# A nanobody against a putative acyl-carrier protein, one side chain at a time

The starting design was a 124-residue nanobody sitting across a patch of helices and loops on a putative bacterial acyl-carrier protein.

Target sequence: MSQRFRPAVREFIAENFLFRADAEIADDQSLLESGVMDSTGVLELIAFLETSYGISIEDEEIIPQNLDSVDAMTNYLARKLPVAA

Starting nanobody: QVQLVESGGGLVQPGGSLRLSCAASGFYFGWYVMNWVRQPPGKGLEWVSAILLGGRTTYYADSVEGRFTIIRDNDKKMVYLQMTSLKTEDTAVYYCARVSLREFMRRRGLVDPEGQGTQVTVSS

This is the structural model for those sequences.
Amino acid sequence: MSQRFRPAVREFIAENFLFRADAEIADDQSLLESGVMDSTGVLELIAFLETSYGISIEDEEIIPQNLDSVDAMTNYLARKLPVAA
Amino acid sequence: QVQLVESGGGLVQPGGSLRLSCAASGFYFGWYVMNWVRQPPGKGLEWVSAILLGGRTTYYADSVEGRFTIIRDNDKKMVYLQMTSLKTEDTAVYYCARVSLREFMRRRGLVDPEGQGTQVTVSS
Repeated sequence: MSQRFRPAVREFIAENFLFRADAEIADDQSLLESGVMDSTGVLELIAFLETSYGISIEDEEIIPQNLDSVDAMTNYLARKLPVAA
Repeated sequence: QVQLVESGGGLVQPGGSLRLSCAASGFYFGWYVMNWVRQPPGKGLEWVSAILLGGRTTYYADSVEGRFTIIRDNDKKMVYLQMTSLKTEDTAVYYCARVSLREFMRRRGLVDPEGQGTQVTVSS
């Protein structure tokens, strides 16, 4: 699991979907099925990732494997932003 | 491969009721906006209804609002259209269709059907 992205991703979820900074969510927990995130939340999450990391998320990439958990997002970001030598 | 299979159509009298079903496979069903669209005889496609990812937010065309109800079951990968107070102008082939959330927010109602559809005929 990449530590490059996890703190910022967890903070965004806590502040925007849980309304408290001390809220707990497991890193592998489904955000959509758990009710933490709704359809508007998915759009806010996409905007956050695109703005914070300067990436473009294609419609085909809007899938649970990429976006539906802290783990999914950190792995997705690592694929989009590999560390250069 | 994406598959959408519509069923439940038939012949019904004006004022009658009918429930359409759509079975989905081959994509992340819970992560798409699901729609019903219809094609009346000799006319183009007409958007009918949409339901967002969680199933709580729904939209309807003015011509069907108050008469039709869209429902989704994400566990079974099913979408339904409960139709009541049917009118002769509701006669059409009905299709379910998927659209990404981002595309739906840009251009609500512009969807391409992927299944064969189910015929609804409202006639005396």

All structures and binding outcomes here were computed, and nothing was measured. Residues are numbered sequentially along each chain, not by an antibody scheme.

In the nanobody's first binding loop, Y28 and W31 lay against a largely hydrophobic surface around target I63 and P64. In the second, L52 and L53 met target S39. The third placed L101 and M105 against target L43, and S100 and R102 beside target D59. Each variant was built from the running best, initially this design, and compared with it.

## The first loop and the surface around target P64

Y28P replaced a tyrosine that rested on target I63 and P64. The variant's predicted engagement with the target remained steady, and the starting design was kept. Proline touched only P64, suggesting that the I63 contact was dispensable.

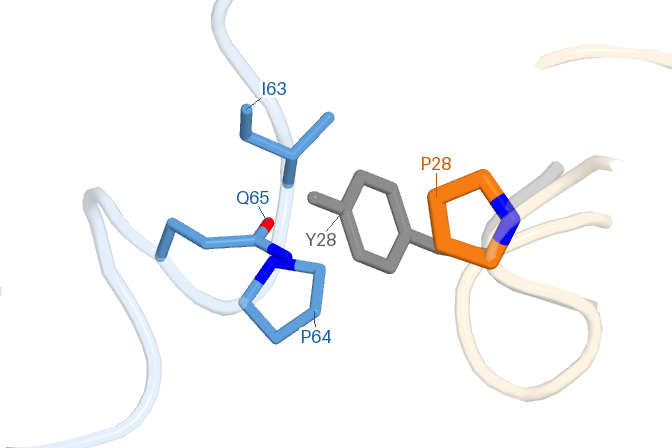
Y28P beside target I63, P64 and Q65, with the old side chain gray, the new one orange and target residues blue. These views use one predicted model apiece and draw its polar contacts as dashes; only those that persist from model to model count as bonds in the text.

Y28D put a negative charge in place of the same ring. In its presence, modelled binding appeared unaffected, and it was not adopted. Aspartate also kept just the P64 contact, so an aromatic ring seemed optional here.

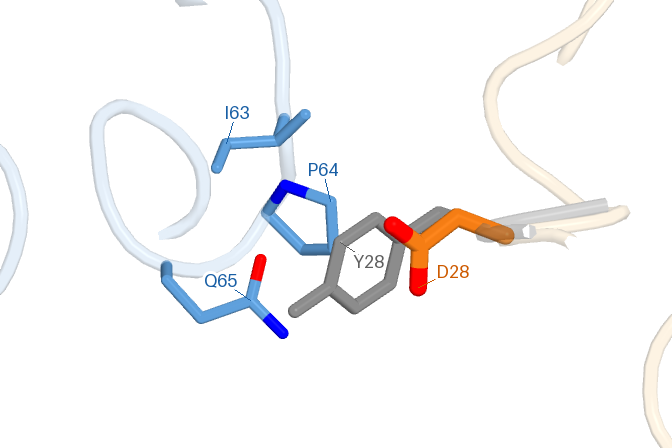
Y28D beside target I63, P64 and Q65.

W31M changed the tryptophan nestled among target L32, V42, I62, I63, P64, L67 and D68. The predicted outcome was a large loss of affinity. The variant could not be placed reliably on the target. A thin, flexible methionine probably could not cover the hydrophobic surface that the broad indole ring had buried.

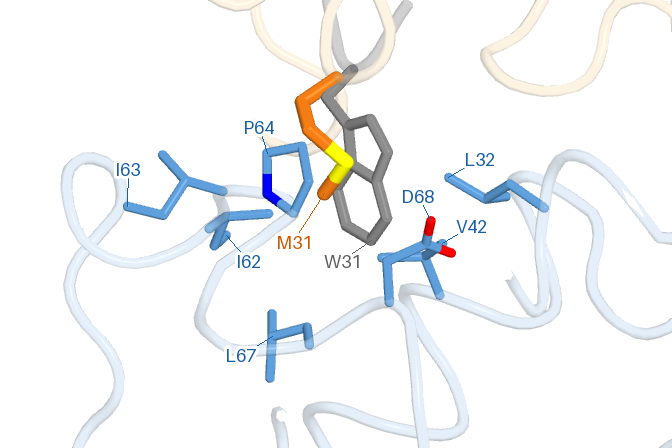
W31M among target L32, V42, I62, I63, P64, L67 and D68.

## The helical surface at target L32, S39 and L43

L101I reshaped a leucine that touched target S39, V42 and L43. Predicted binding improved, making this the running best. Isoleucine contacted only L43, while binder L53 gained packing against target S39. Branching closer to the backbone may have let the neighboring loops settle more comfortably.

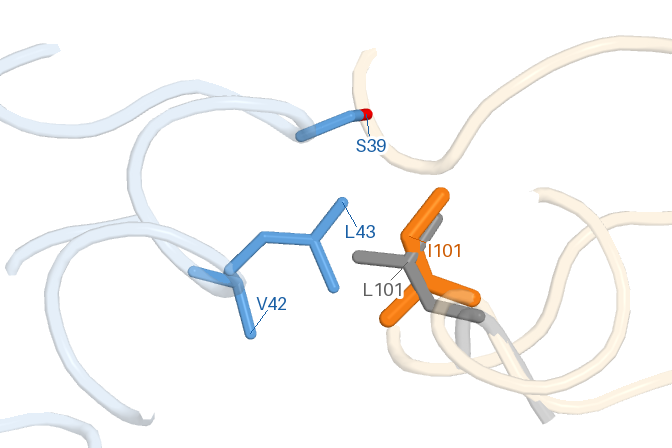
L101I against target S39, V42 and L43.

L53R+S100N+I101R altered a leucine that lay on target L32 and S39 with a backbone hydrogen bond to S39, a serine now only grazing target D59, and the isoleucine on target L43. Computationally, this binder bound far less favorably than the running best. No dependable pose emerged. Arginines at two hydrophobic contacts were a plausible cause, but the mutations' effects could not be separated.

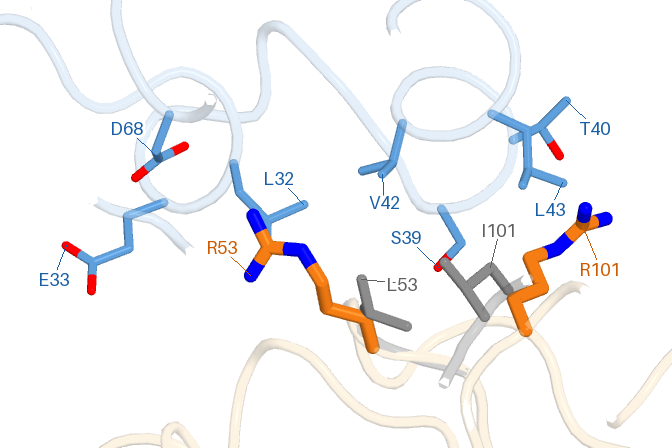
L53R and I101R, laid onto the earlier design's pose, near target L32, S39, V42 and L43.

G30Y added a large ring where glycine had just brushed target L32. Against the running best, the computed outcome was negative for binding. Yet tyrosine reached target L32 and E33, and binder I101 picked up target V42. These added contacts did not explain the decline; perhaps the loop needed glycine's backbone freedom.

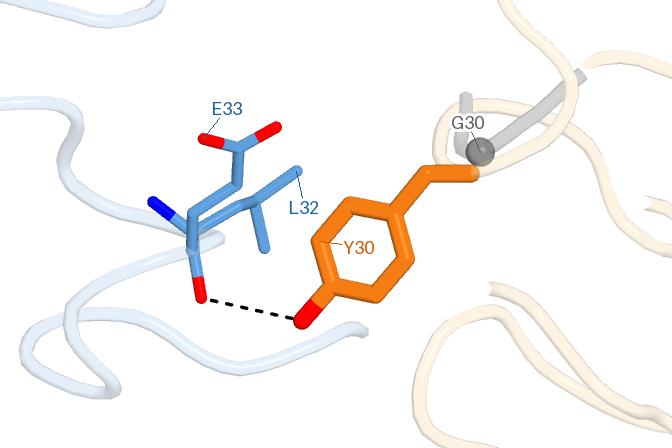
G30Y beside target L32 and E33.

## The third loop and target E50 and D59

S100N, now alone, replaced the serine at the edge of target D59. Predicted engagement intensified greatly, and the variant became the running best. Asparagine only skimmed target D59 and I62, while binder I101 gained target V42. So little direct contact hardly accounted for so large a gain, which may have come from a better loop shape.

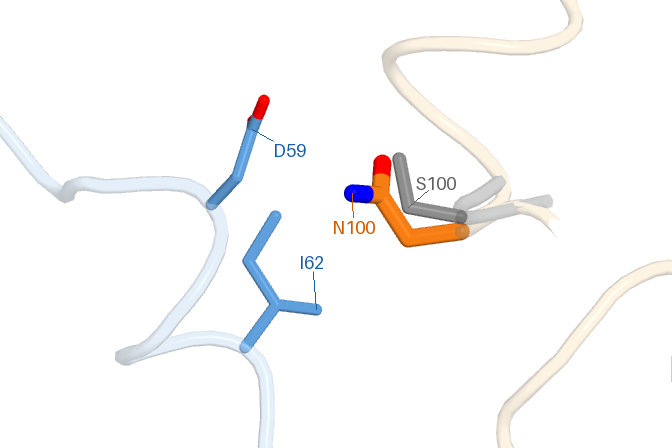
S100N near target D59 and I62.

R102Q removed an arginine that formed salt bridges with target E50 and D59, hydrogen-bonded to the I57 backbone, and leaned on L43 and I62. With glutamine present, modelled binding appeared sharply diminished. Only the I62 contact survived. Glutamine is shorter and neutral, and presumably could not satisfy the two acids.

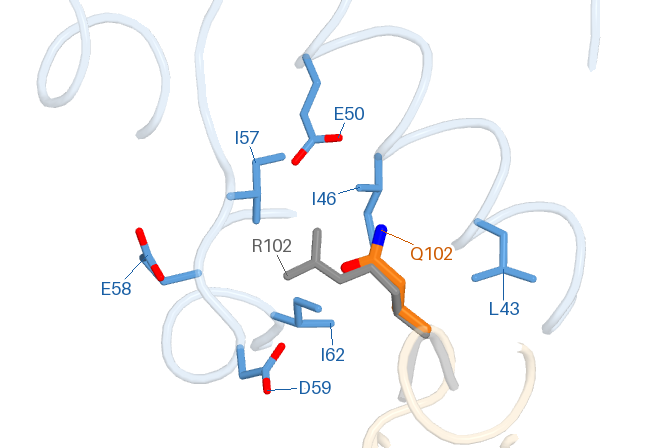
R102Q among target L43, E50, I57, D59 and I62.

R102L exchanged that same arginine for a purely hydrophobic side chain. The prediction was again a large loss of affinity. Leucine lay against target I46 and I62, and binder I101 lost target V42. Nonpolar packing was apparently a poor substitute for the salt bridges and hydrogen bond.

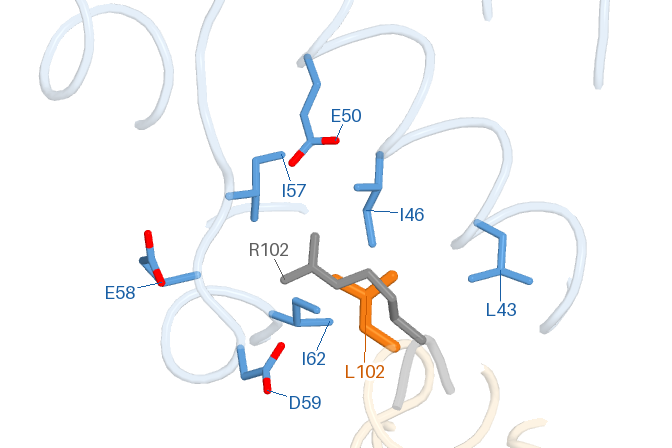
R102L among target I46, E50, I57, D59 and I62.

E103G removed a glutamate that sat close to the like charge of target D59. Predicted binding held, and the running best kept E103. Glycine made no lasting target contact. Any repulsion was probably mild, or its relief was offset by a looser loop.

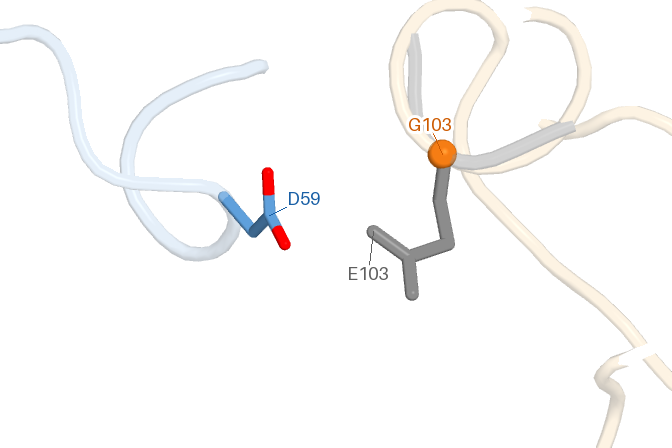
E103G near target D59.

## Across the three loops, from target S39 to Q65

L52S shrank the leucine resting on target S39. In the computation, this binder bound less favorably than the running best. Serine scarcely reached S39, although binder R56 gained a salt bridge with target D38. The new ion pair seemingly did not repay the lost packing.

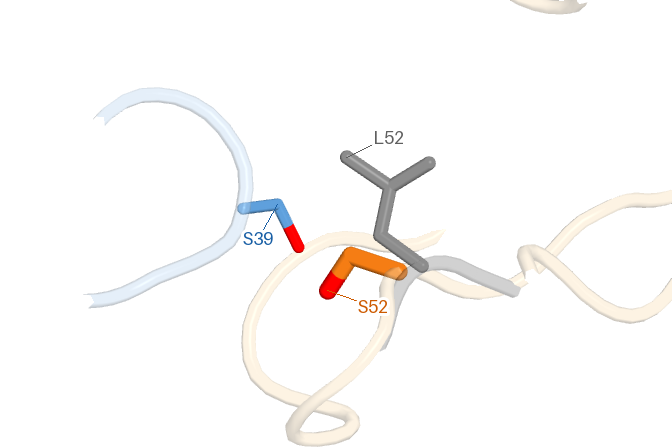
L52S beside target S39.

R102N put a short amide in place of the arginine bridging target E50 and D59. The computed result was strongly negative for binding relative to the running best. Asparagine touched only target I62, and binder I101 lost target V42. As with glutamine, polarity without charge or reach seemed insufficient.

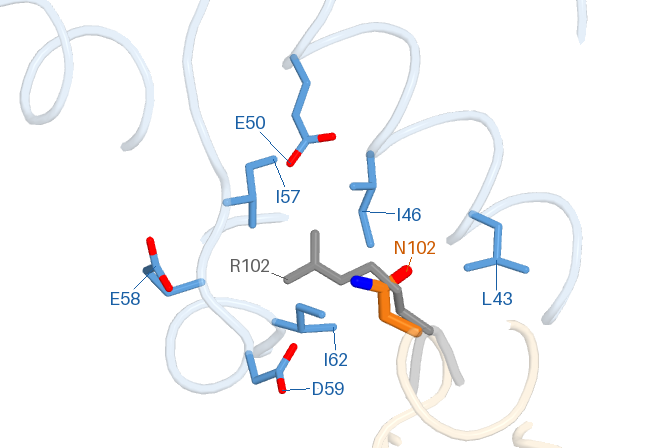
R102N among target E50, I57, D59 and I62.

Y28S trimmed a tyrosine that by now lay on target I63, P64 and Q65 and hydrogen-bonded to Q65. Engagement was predicted to stay about level, so the running best stood. Serine retained only P64, suggesting that even the hydrogen bond had added little.

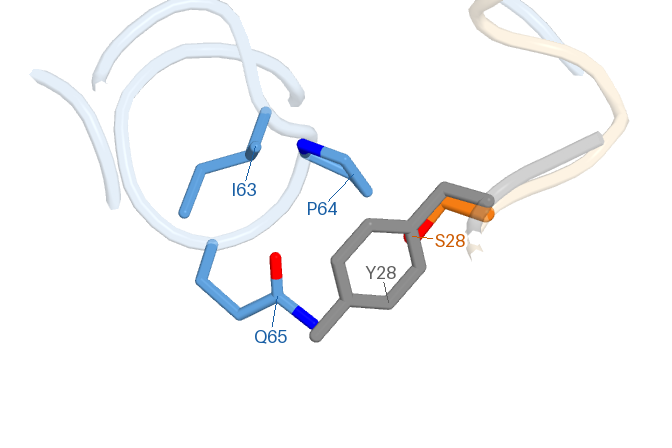
Y28S beside target I63, P64 and Q65.

Y28D+L52D+G54L changed that same tyrosine, the leucine on target S39, and a glycine in faint contact with S39. With these mutations, modelled binding appeared enhanced, and all three entered the running best. Binder D28 kept target P64, D52 touched and hydrogen-bonded to target S39, L54 covered target L32 and D38, and R56 formed a salt bridge with target D38.

Because Y28D had been neutral in the starting design, the second-loop pair was the likelier source of the gain. Aspartate can accept a hydrogen bond from serine, and leucine offers packing surface that glycine lacks, but neither mutation was tested alone.

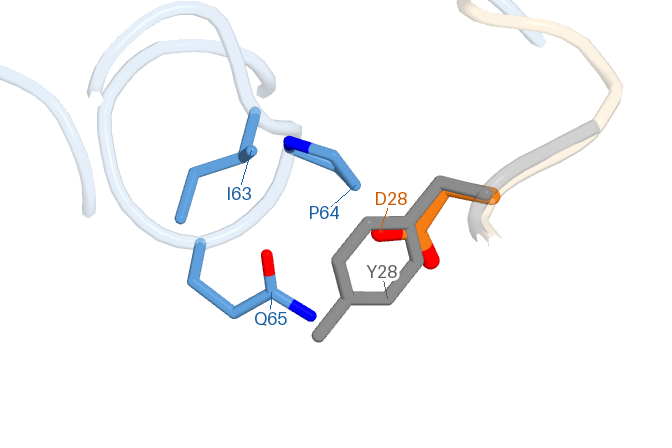
Y28D, one of this variant's mutations, beside target I63, P64 and Q65.

## The target's acidic residues and the P64 edge

D28F+W31Y+R102K replaced the aspartate on target P64, the tryptophan on the hydrophobic patch (now including target M37), and the arginine between target E50 and D59. A large loss of affinity was predicted, with no trustworthy pose to inspect. Although two swaps looked conservative, tyrosine is smaller than tryptophan, and lysine lacks arginine's forked hydrogen-bonding group. Any of the three mutations could have contributed.

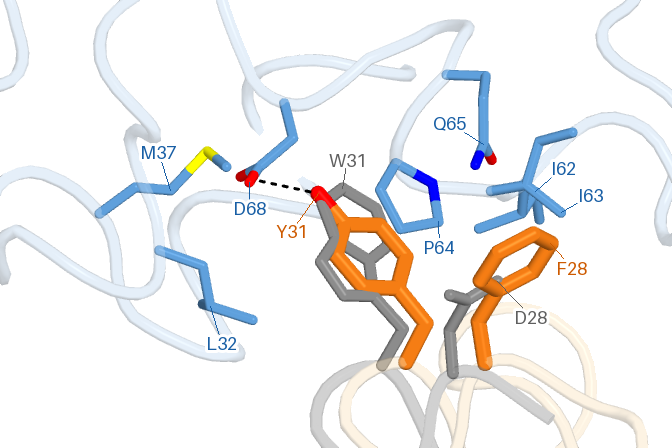
W31Y and D28F near target L32, M37, I62, I63, P64, Q65 and D68.

R102L was tried in the updated running best, where arginine still held target E50, D59, I62 and the I57 backbone. Predicted binding worsened, though less steeply than with the earlier R102L. Leucine kept only I62. The remodelled second loop may have cushioned the loss.

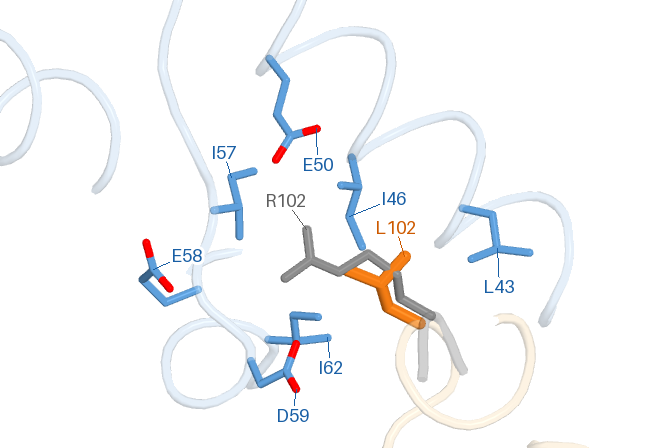
R102L with target L43, I46, E50, I57, D59 and I62.

R56G removed the arginine paired with target D38. Computationally, this binder bound comparably to the running best, which retained R56. Glycine had no consistent target contact. The salt bridge was probably worth little, as is common when water competes for the charges.

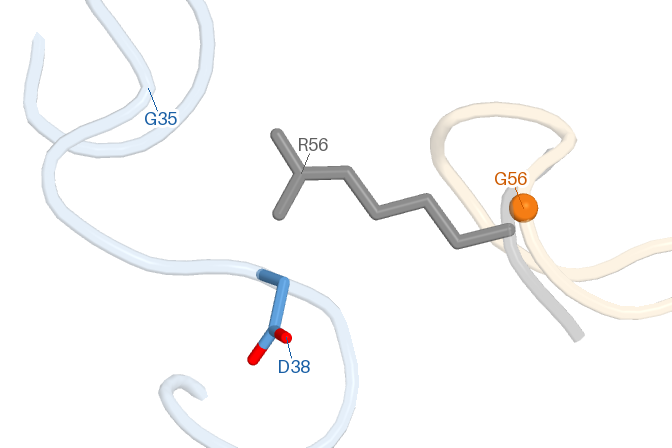
R56G near target G35 and D38.

D28V swapped the aspartate on target P64 for a branched hydrophobic residue. Compared with the running best, the computed effect on binding was strongly negative. Valine still touched P64, while binder R56 lost its bridge to target D38. Given the R56G result, the contacts did not explain the drop. Valine's branching next to the backbone may have distorted the loop.

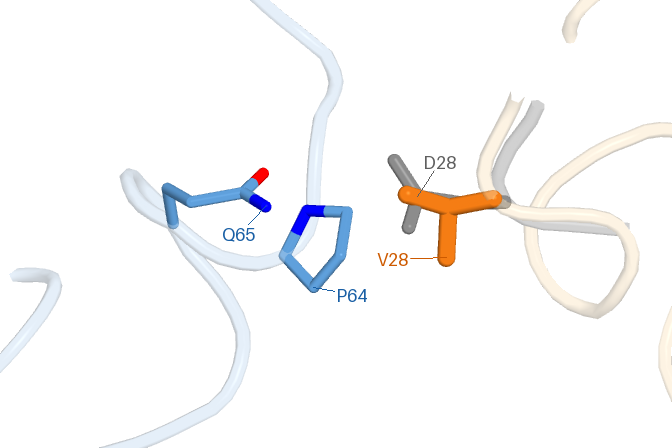
D28V beside target P64 and Q65.

R102S cut the arginine spanning target E50 and D59 down to a small polar residue. Predicted engagement faded, and the variant was set aside. Serine made only glancing contact with target L43, D59 and I62, and presumably lacked the length and charge to replace arginine.

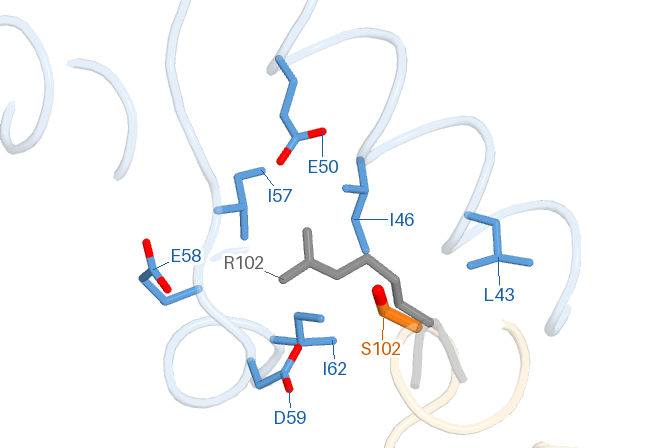
R102S among target L43, E50, I57, D59 and I62.

## The whole interface

The best design overall carried Y28D+L52D+G54L+S100N+L101I. It was predicted to bind far better than the start, with a confidently modelled interface.

Final nanobody: QVQLVESGGGLVQPGGSLRLSCAASGFDFGWYVMNWVRQPPGKGLEWVSAIDLLGRTTYYADSVEGRFTIIRDNDKKMVYLQMTSLKTEDTAVYYCARVNIREFMRRRGLVDPEGQGTQVTVSS

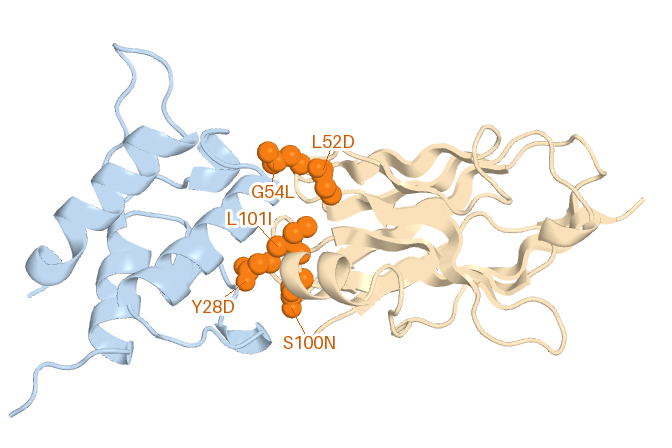
The final complex, with the target pale blue, the binder pale orange and side chains that differ from the start as orange spheres.

The predictions favored two anchors on the binder. One was tryptophan at 31, spread over the target's hydrophobic patch around L32, V42, I62 and L67. The other was arginine at 102, long enough to reach target E50, D59 and the I57 backbone together. Every variant that replaced either fared worse.

Around the anchors, they favored asparagine at 100 and isoleucine at 101, the latter against the target's S39 to L43 helix. In the second loop, the preferred combination was a hydrogen-bond acceptor, D52, facing target S39, with leucines at 53 and 54 covering target L32. Binder R56 and E103 could each become glycine with little predicted effect, and position 28 accepted tyrosine, proline, aspartate or serine.

The predictions argued against valine at 28, tyrosine in place of glycine at 30, serine at 52 and, less certainly, arginines at 53 and 101. Extra contacts alone did not ensure better predicted binding: the favored designs kept both anchors and adjusted the fit of the loops around them.